# Mutating a minibinder against a ferredoxin oxidoreductase gamma subunit

The starting design was a 93-residue minibinder that set its first helix, two strands and a loop against the gamma subunit of a bacterial 2-oxoglutarate/2-oxoacid ferredoxin oxidoreductase.

Starting design: MSPEEFKKKLARKANEILKQYGVDKTISESQIRLEDVEDGGGFKISLEAENSDVILKIEPAKNEPDILNAKMTITDKKTGEEQVIYYMFNYKQ

Target: MTHETVFSGFGGQGVLTMGMILGYAAIFEGKEVTWMPSYGPEMRGGTANCITIVSDEMISSPIISKFDTVVALNQPSIDKFEKAVKPGGNILYDTTTTLKPPTRSDIHIYSLPAGDIAVELKNTKVLNMIMLGAFIKITNVVSVESIWKGLQSVLPERYHKLIPLNQEAFMRGYNAVNVDSAVLI

The two are predicted to dock like this:
Amino acid sequence: MTHETVFSGFGGQGVLTMGMILGYAAIFEGKEVTWMPSYGPEMRGGTANCITIVSDEMISSPIISKFDTVVALNQPSIDKFEKAVKPGGNILYDTTTTLKPPTRSDIHIYSLPAGDIAVELKNTKVLNMIMLGAFIKITNVVSVESIWKGLQSVLPERYHKLIPLNQEAFMRGYNAVNVDSAVLI
Amino acid sequence: MSPEEFKKKLARKANEILKQYGVDKTISESQIRLEDVEDGGGFKISLEAENSDVILKIEPAKNEPDILNAKMTITDKKTGEEQVIYYMFNYKQ
């Protein structure tokens, strides 16, 4: 198994943290992990990206232009990355701020109201964990238990008091994902 | 895994990435200084290739001493553009 993901959103939405948590979770499962922050040559609107490659094999190319899964936290990320989803791959996006949802017929389209969920939790800083929860539900590339270990590894010790909130946010996303469109094979 | 097996694994992974980026230099096992990592520090390897400069930095993960973080920075000499690739190893497994 090799799964190539890009997490994309505005700077400050914790996109790099999503990639790091996934990376630690995968390494704890004995998988191969490579990850790359990516600020594309066109940084329109302050978009931040993280490419994360999880594999059971050592062979993985860091030069990635097409993805198994795109996780889009905002409209600019949908606009940029929908075309980069492999045929039969996945796009996952937040409905709260989306004006133009993805429309490709050759990919799986998933969504959730992650922004609304973050408001219900009274913390906009956990949007990334809500989206990561939905990502794990869709892909199952690592276990939830491994994500807990990854979260503990990535958060500075002074923020360990926030682990229960981040876990709650993750599970809210995990349980809220909608299938907007599925490719019939 | 033994220190010798780990040095081979680290060098192989680094050299595969270098090849994919068109870098014509390689990292040898003799450049890998695990004793500096085991003391809680780290080490850095620098390569100067025809079209690229490469820095590979290895250090223990802050909260996970059995995990080594590798950061490879490949800088294009002509454009100044950087590609940063992170990869991790569970050194004790």

All structures and outcomes here come from prediction, with nothing measured experimentally.

On binder strand 4, Tyr86 paired backbones with target Trp35, while Met88 lay against target Gly23, Tyr24, Ile27 and Val33. From strand 3, Ile67 covered target Tyr24, Ile27 and Phe28, and in the preceding loop Asn63 and Glu64 hydrogen-bonded to target Ser153. Helix 1 followed the target loop from Met58 to Ile63, with binder Lys9 forming a salt bridge to target Glu32.

Each trial mutated the current lead, the best binder so far.

## Trial 1: p.Glu16Ala + p.Ile17Ala

Once these mutations were introduced, the predicted interaction strengthened, and both were carried forward. In helix 1, position 16 had no lasting target contact either way, and Ala17 met target Pro62 as isoleucine had. Elsewhere, binder Lys13 gained a salt bridge to target Glu32, and binder Val84 and Tyr87 reached target Pro37 and Thr34. Small, helix-favoring alanines may have let the binder settle closer.

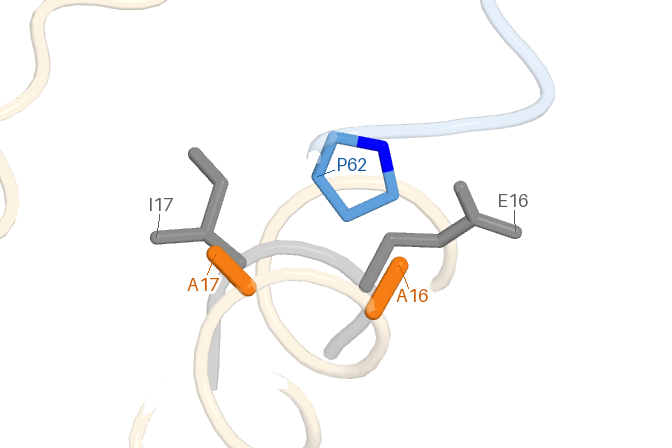
p.Glu16Ala + p.Ile17Ala near target Pro62, with the old binder overlaid on the new pose, old side chains gray, new ones orange and target residues blue. Here and below, any dashes link polar atoms that lie close in one sampled model; the discussion ignores those that don't recur across predictions.

## Trial 2: p.Val84Phe + p.Ile85Val + p.Phe89Thr

Bearing these substitutions, the binder was predicted to bind far less strongly, and they were discarded. On strand 4, Phe84 kept valine's contact with target Pro37 but lost Tyr39, and the shortened residue 85 traded target Met36 for Pro62. Position 89 still only grazed target Ile27. Poorer strand packing is plausible, though no single mutation can be blamed.

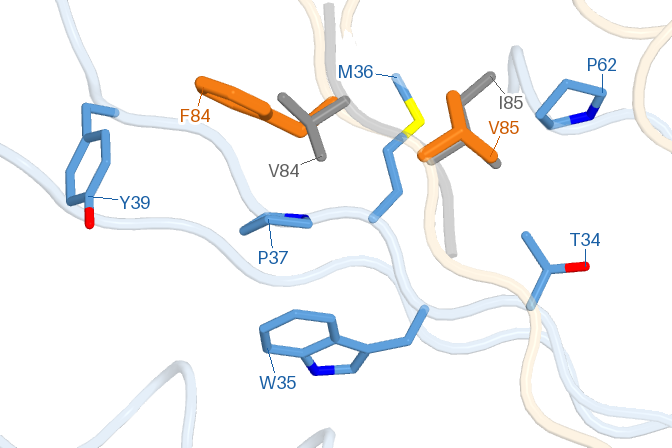
p.Ile85Val + p.Val84Phe beside target Met36, Pro37, Tyr39 and Pro62.

## Trial 3: p.Tyr21Lys + p.Leu68Ile

The computed affinity of this variant came out ahead, making it the current lead. In helix 1, Tyr21 had hardly reached target Met36, whereas Lys21 rested on target Ile63, presumably through its flexible hydrocarbon stem. Binder Gln83 and Ile85 also gathered around Ile63, and binder Ala16 met target Ser60. Position 68, on strand 3, made no stable target contact but could have contributed indirectly.

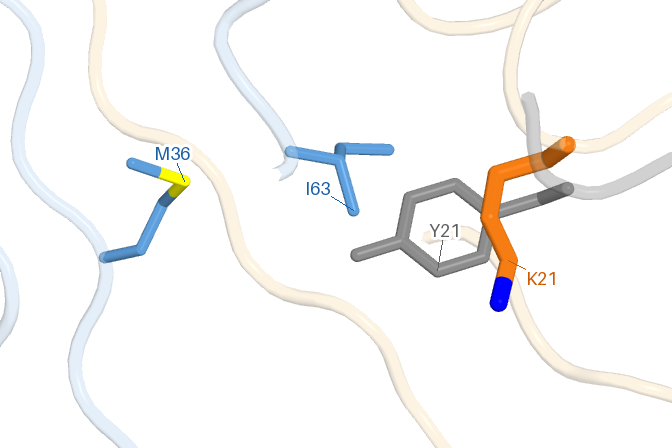
p.Tyr21Lys with target Met36 and Ile63.

## Trial 4: p.Lys13Asn + p.Asp36Gly

With this pair in place, the modelled interaction weakened sharply, so the current lead stood. Binder Lys13 had formed a salt bridge with target Glu32 and leaned on Met58, but the shorter, neutral asparagine only brushed them. Binder position 36 lay in helix 2, off the interface. Binder Glu64 also lost its packing against target Tyr24 and Phe28 and its hydrogen bond to Ser153.

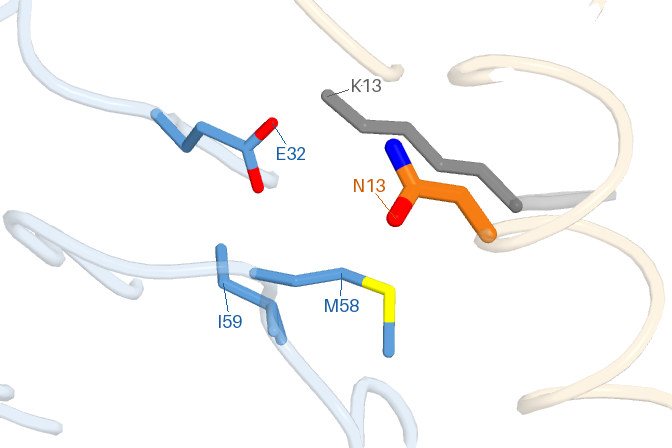
p.Lys13Asn near target Glu32, Met58 and Ile59.

## Trial 5: p.Lys8Glu + p.Asp36Gly

Carrying these mutations, the binder was expected to bind much more weakly and was set aside. Neither position held a target contact, yet binder Glu64 again let go of target Phe28 and its bond to Ser153. The recurrence suggests that glycine, a poor helix former, unsettled helix 2, although it was never tested alone.

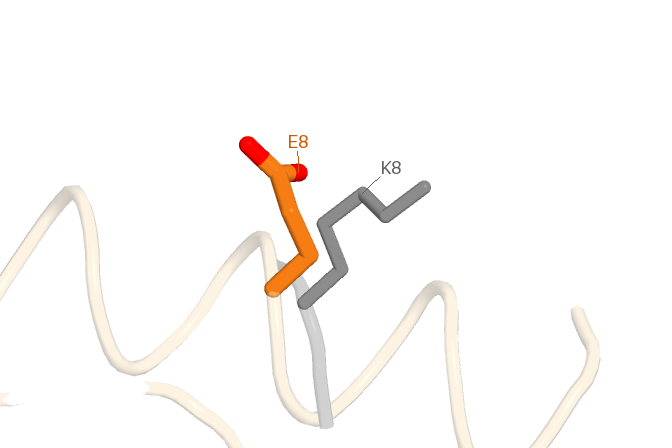
p.Lys8Glu, with no target residue near enough to draw.

## Trial 6: p.Lys21Gln + p.Tyr86Arg

Set against the current lead, this variant fell far behind in predicted affinity. Binder Gln21 still touched target Ile63. Binder Arg86 preserved the backbone bond to target Trp35 but lost tyrosine's contact with Pro37, and binder Lys13 left target Met58. Aromatic rings fit well against proline, so removing the ring may have been costly.

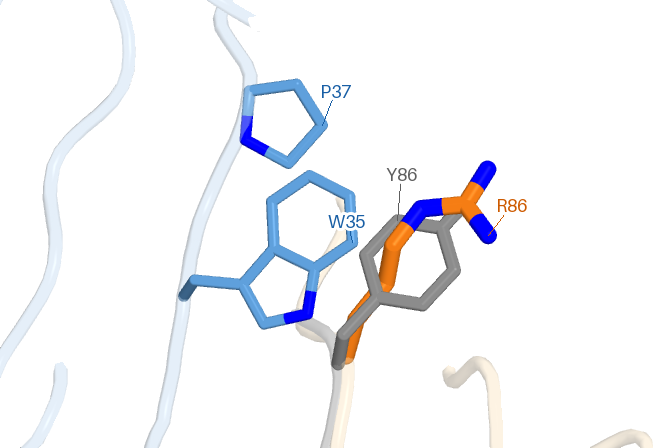
p.Tyr86Arg beside target Trp35 and Pro37.

## Trial 7: p.Tyr86Ser + p.Tyr87Arg

Once both tyrosines were replaced, the computed interaction weakened greatly, and neither mutation was kept. Binder Ser86 held target Trp35 but could not reach Pro37, while binder Arg87 added a hydrogen bond to the existing contact with target Thr34. That bond apparently could not offset the lost packing, which included contacts with target Ser60 and Ile63.

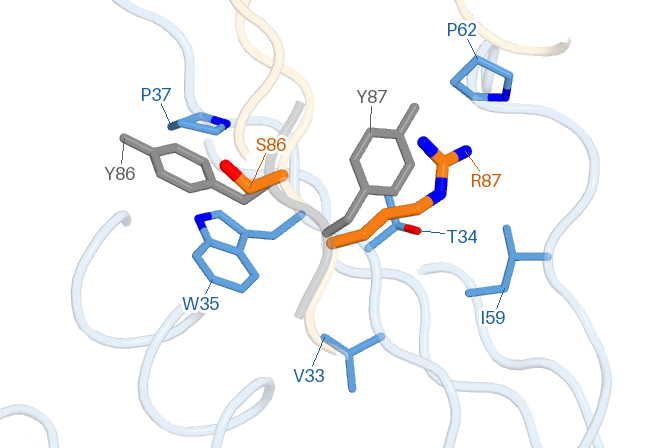
p.Tyr86Ser + p.Tyr87Arg along target Thr34, Trp35 and Pro37.

## Trial 8: p.Ile85Gln + p.Asn90Tyr

Bearing this pair, the binder was predicted to bind far less tightly, leaving the current lead in place. Binder Gln85 retained target Met36 but lost Ile63, suggesting that a polar amide suited this greasy spot poorly. Binder Tyr90 engaged target Ile27 more fully than asparagine had, but binder Gln20, Lys21 and Met88 lost target Ser61, Ile63 and Gly23, respectively.

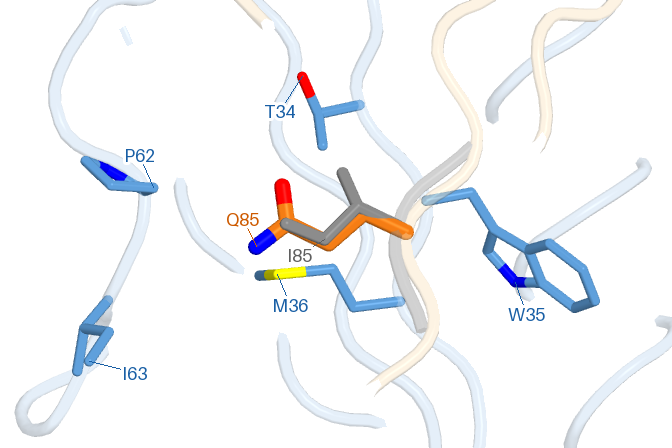
p.Ile85Gln among target Thr34, Met36, Pro62 and Ile63.

## Trial 9: p.Lys13Asn + p.Asp39Lys + p.Glu64Asp

This variant's modelled affinity came out ahead, and it became the current lead. The shorter Asp64 kept its bond to target Ser153 while releasing Tyr24 and Phe28. Next to it, binder Asn63 gained a hydrogen bond to the backbone of target Val154 and packing against Leu155 and Pro156.

Binder Asn13 gave up the salt bridge to target Glu32, and binder position 39 stayed off the interface. A better-seated loop may explain the gain. Since Asn13 was tolerated here, suspicion for trial 4 shifted further toward the glycine.

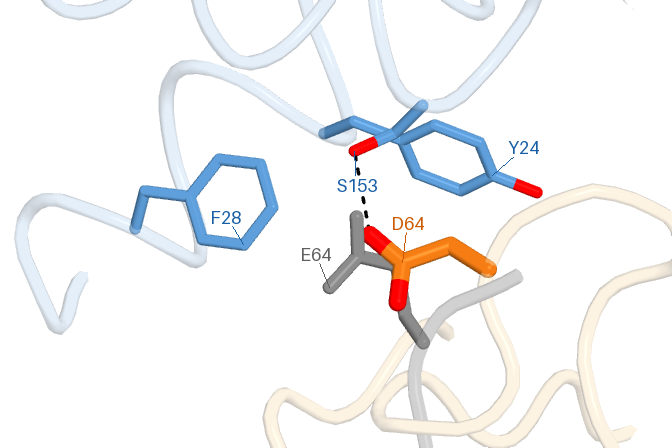
p.Glu64Asp with target Tyr24, Phe28 and Ser153.

## Trial 10: p.Gln20Met + p.Ile85Val

After these mutations, the predicted interaction weakened markedly, and both were dropped. Binder Gln20 had hydrogen-bonded to the backbone of target Ile63, a bond methionine could not reproduce. Binder Val85 kept target Met36 but exchanged Thr34 and Ile63 for Pro62. The whole binder shifted, and its Asn63 lost target Val154's backbone and Leu155.

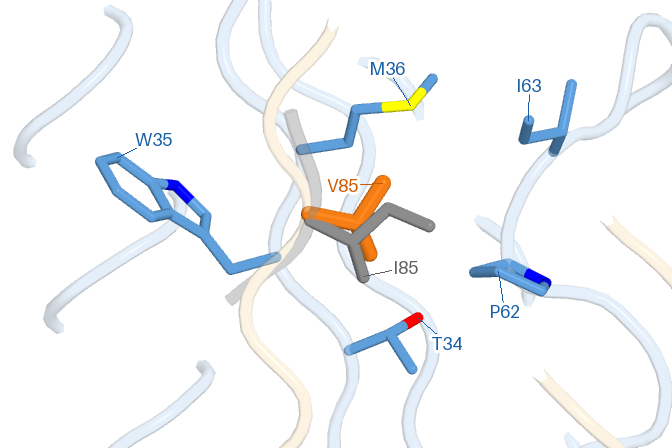
p.Ile85Val near target Thr34, Met36, Pro62 and Ile63.

## Trial 11: p.Ala16Leu + p.Asn90Val

With these substitutions, the binder's computed binding strength was about unchanged, so they were not adopted. Leu16 added target Met58 to alanine's contact with Ser60, and Val90 covered target Ile27 and Phe28 just as asparagine had. Extra hydrophobic surface brought no evident benefit.

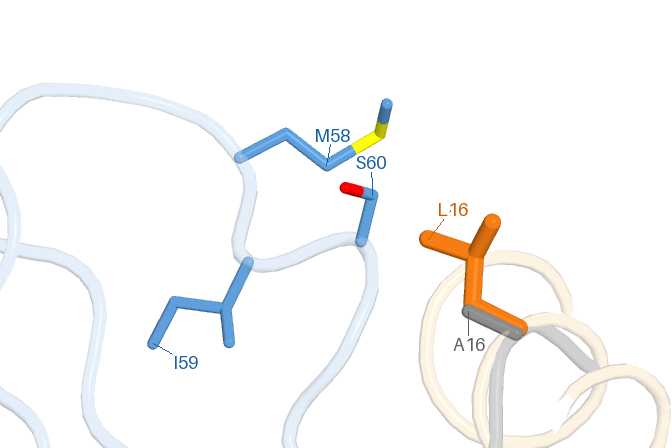
p.Ala16Leu beside target Met58, Ile59 and Ser60.

## Trial 12: p.Ala17Val + p.Gln20Glu + p.Glu29Ile

The predicted affinity of this variant trailed the current lead by a wide margin. Binder Val17 met target Pro62 more fully, and binder loop position 29 remained out of contact. Binder Glu20 lost target Ser61 and the bond to Ile63's backbone. Glutamate, like methionine, lacks glutamine's hydrogen-bond donor, which may link this result to trial 10.

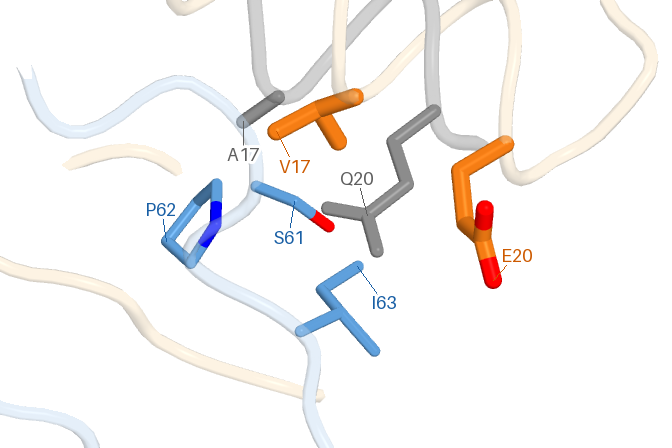
p.Gln20Glu + p.Ala17Val against target Ser61, Pro62 and Ile63.

## Trial 13: p.Tyr86Asp + p.Met88Tyr + p.Asn90Ile

Once these mutations entered strand 4, the predicted interaction weakened drastically, and they were rejected. The variant could not be placed reliably, so its contacts are unknown. Plausibly, aspartate stripped the aromatic cover from target Trp35 and Pro37, while a rigid tyrosine crowded methionine's site over target Gly23.

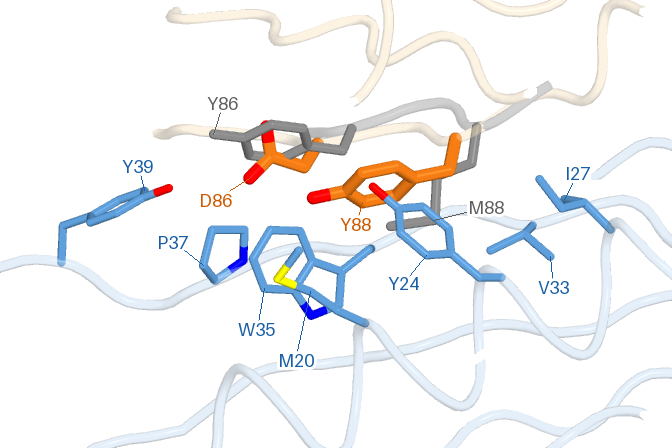
p.Met88Tyr + p.Tyr86Asp, overlaid on the earlier design's pose, near target Tyr24, Ile27, Trp35 and Pro37.

## Trial 14: p.Arg12Ala + p.Phe89Asp

Bearing these mutations, the binder was expected to bind far less strongly and went no further. Ala12 still touched target Met58 but forfeited arginine's salt bridge to target Glu32. Where binder Phe89 had skimmed target Ile27, aspartate put a negative charge near that same glutamate. Lost attraction and added repulsion probably acted together.

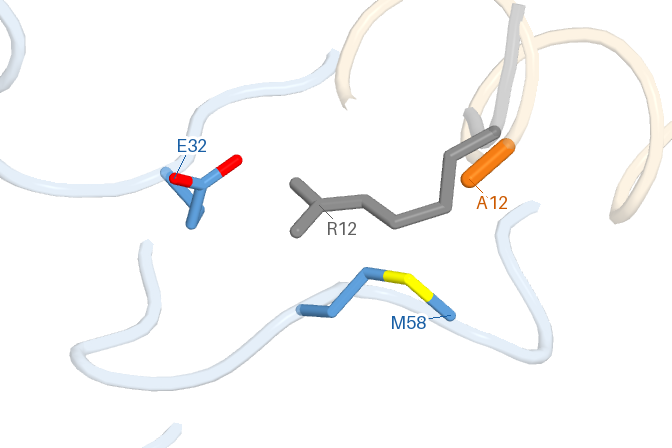
p.Arg12Ala with target Glu32 and Met58.

## Trial 15: p.Asn13Arg + p.Tyr86Arg

In computed affinity, this variant came out far behind the current lead. Binder Arg13 replaced asparagine's glancing contacts with a salt bridge to target Glu32, hydrogen bonds to Val33 and Thr34, and packing against Met58. However, binder Arg86 again lost target Pro37, and binder Asn63 slipped from target Leu155 and Pro156. The new polar bonds seemingly could not compensate.

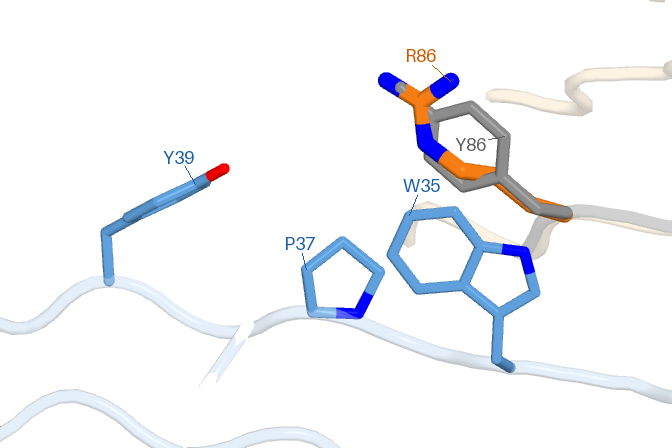
p.Tyr86Arg near target Trp35, Pro37 and Tyr39.

## Trial 16: p.Ala16Leu + p.Met88Leu + p.Phe89Tyr

With these mutations introduced, the modelled interaction weakened, and the current lead was retained. Binder Leu88 kept target Gly23, Tyr24 and Ile27 but missed Trp35, which the longer methionine had reached. Binder Leu16 repeated its trial 11 contacts, and position 89 remained marginal. That makes Leu88 the likeliest cause, although the binder loop also lost packing against target Ser153, Leu155 and Pro156.

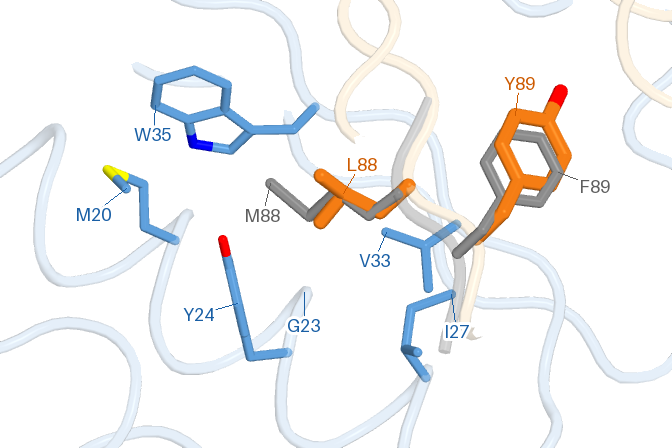
p.Met88Leu + p.Phe89Tyr beside target Gly23, Tyr24, Ile27 and Trp35.

## Trial 17: p.Asn63His + p.Gln83Asp + p.Asn90Asp

Carrying these substitutions, the binder was predicted to bind about as strongly as before, and they were not kept. His63 lost asparagine's hydrogen bond but still lay along target Val154, Leu155 and Pro156. Binder Asp83 preserved the contact with target Ile63, as did Asp90 with target Ile27 and Phe28. The retained packing may explain the tie.

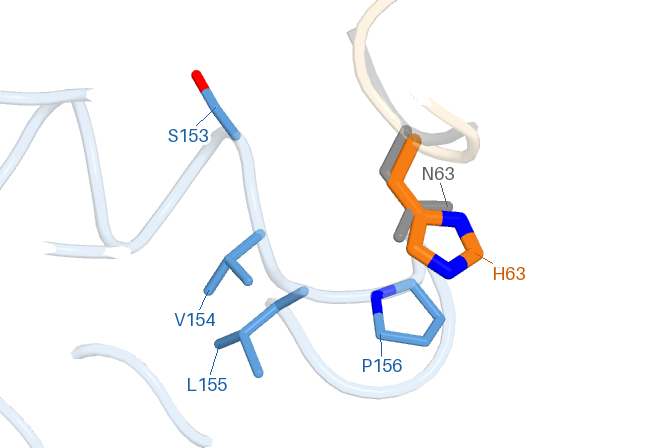
p.Asn63His along target Ser153, Val154, Leu155 and Pro156.

## The final design

The best design came from trial 9, with predicted binding far stronger than at the start. It carried p.Lys13Asn + p.Glu16Ala + p.Ile17Ala + p.Tyr21Lys + p.Asp39Lys + p.Glu64Asp + p.Leu68Ile.

Final design: MSPEEFKKKLARNANAALKQKGVDKTISESQIRLEDVEKGGGFKISLEAENSDVILKIEPAKNDPDIINAKMTITDKKTGEEQVIYYMFNYKQ

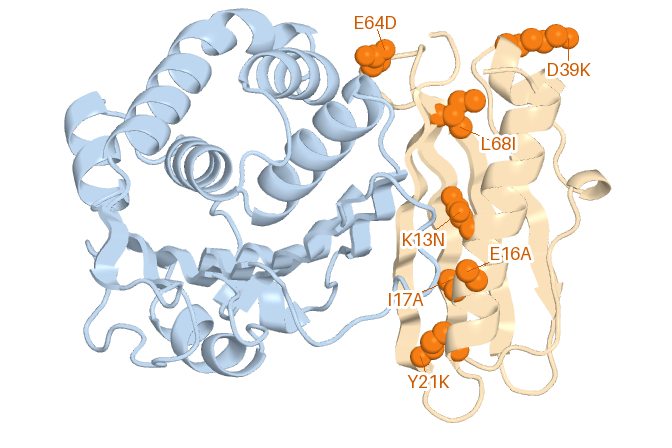
The final complex, with the target pale blue, the binder pale orange and side chains that differ from the start as orange spheres.

## What this target wants from a binder

The predictions favored a binder strand paired with target Trp35 and lined with well-fitted side chains: an aromatic at 86 for target Pro37, isoleucine at 85 for target Met36 and Ile63, and a long, flexible methionine at 88 spanning from the target's helix to Trp35. Binder Ile67 and Asn69 flanked this core, offering target Tyr24 packing and a hydrogen bond.

In helix 1, the preferred combination was positive charge at 9 and 12 facing target Glu32, alanines at 16 and 17, a glutamine donor at 20 and lysine at 21. In the binder loop, Asn63 and the short Asp64 suited the target stretch from Ser153 to Pro156. Binder positions 16, 63, 83 and 90 accepted some variation.

The predictions argued against removing the ring at binder position 86, shortening 85 or making it polar, replacing Gln20 or Met88, placing glycine in helix 2, and bringing an acid near target Glu32. Because every trial combined mutations, each of these preferences remains an inference.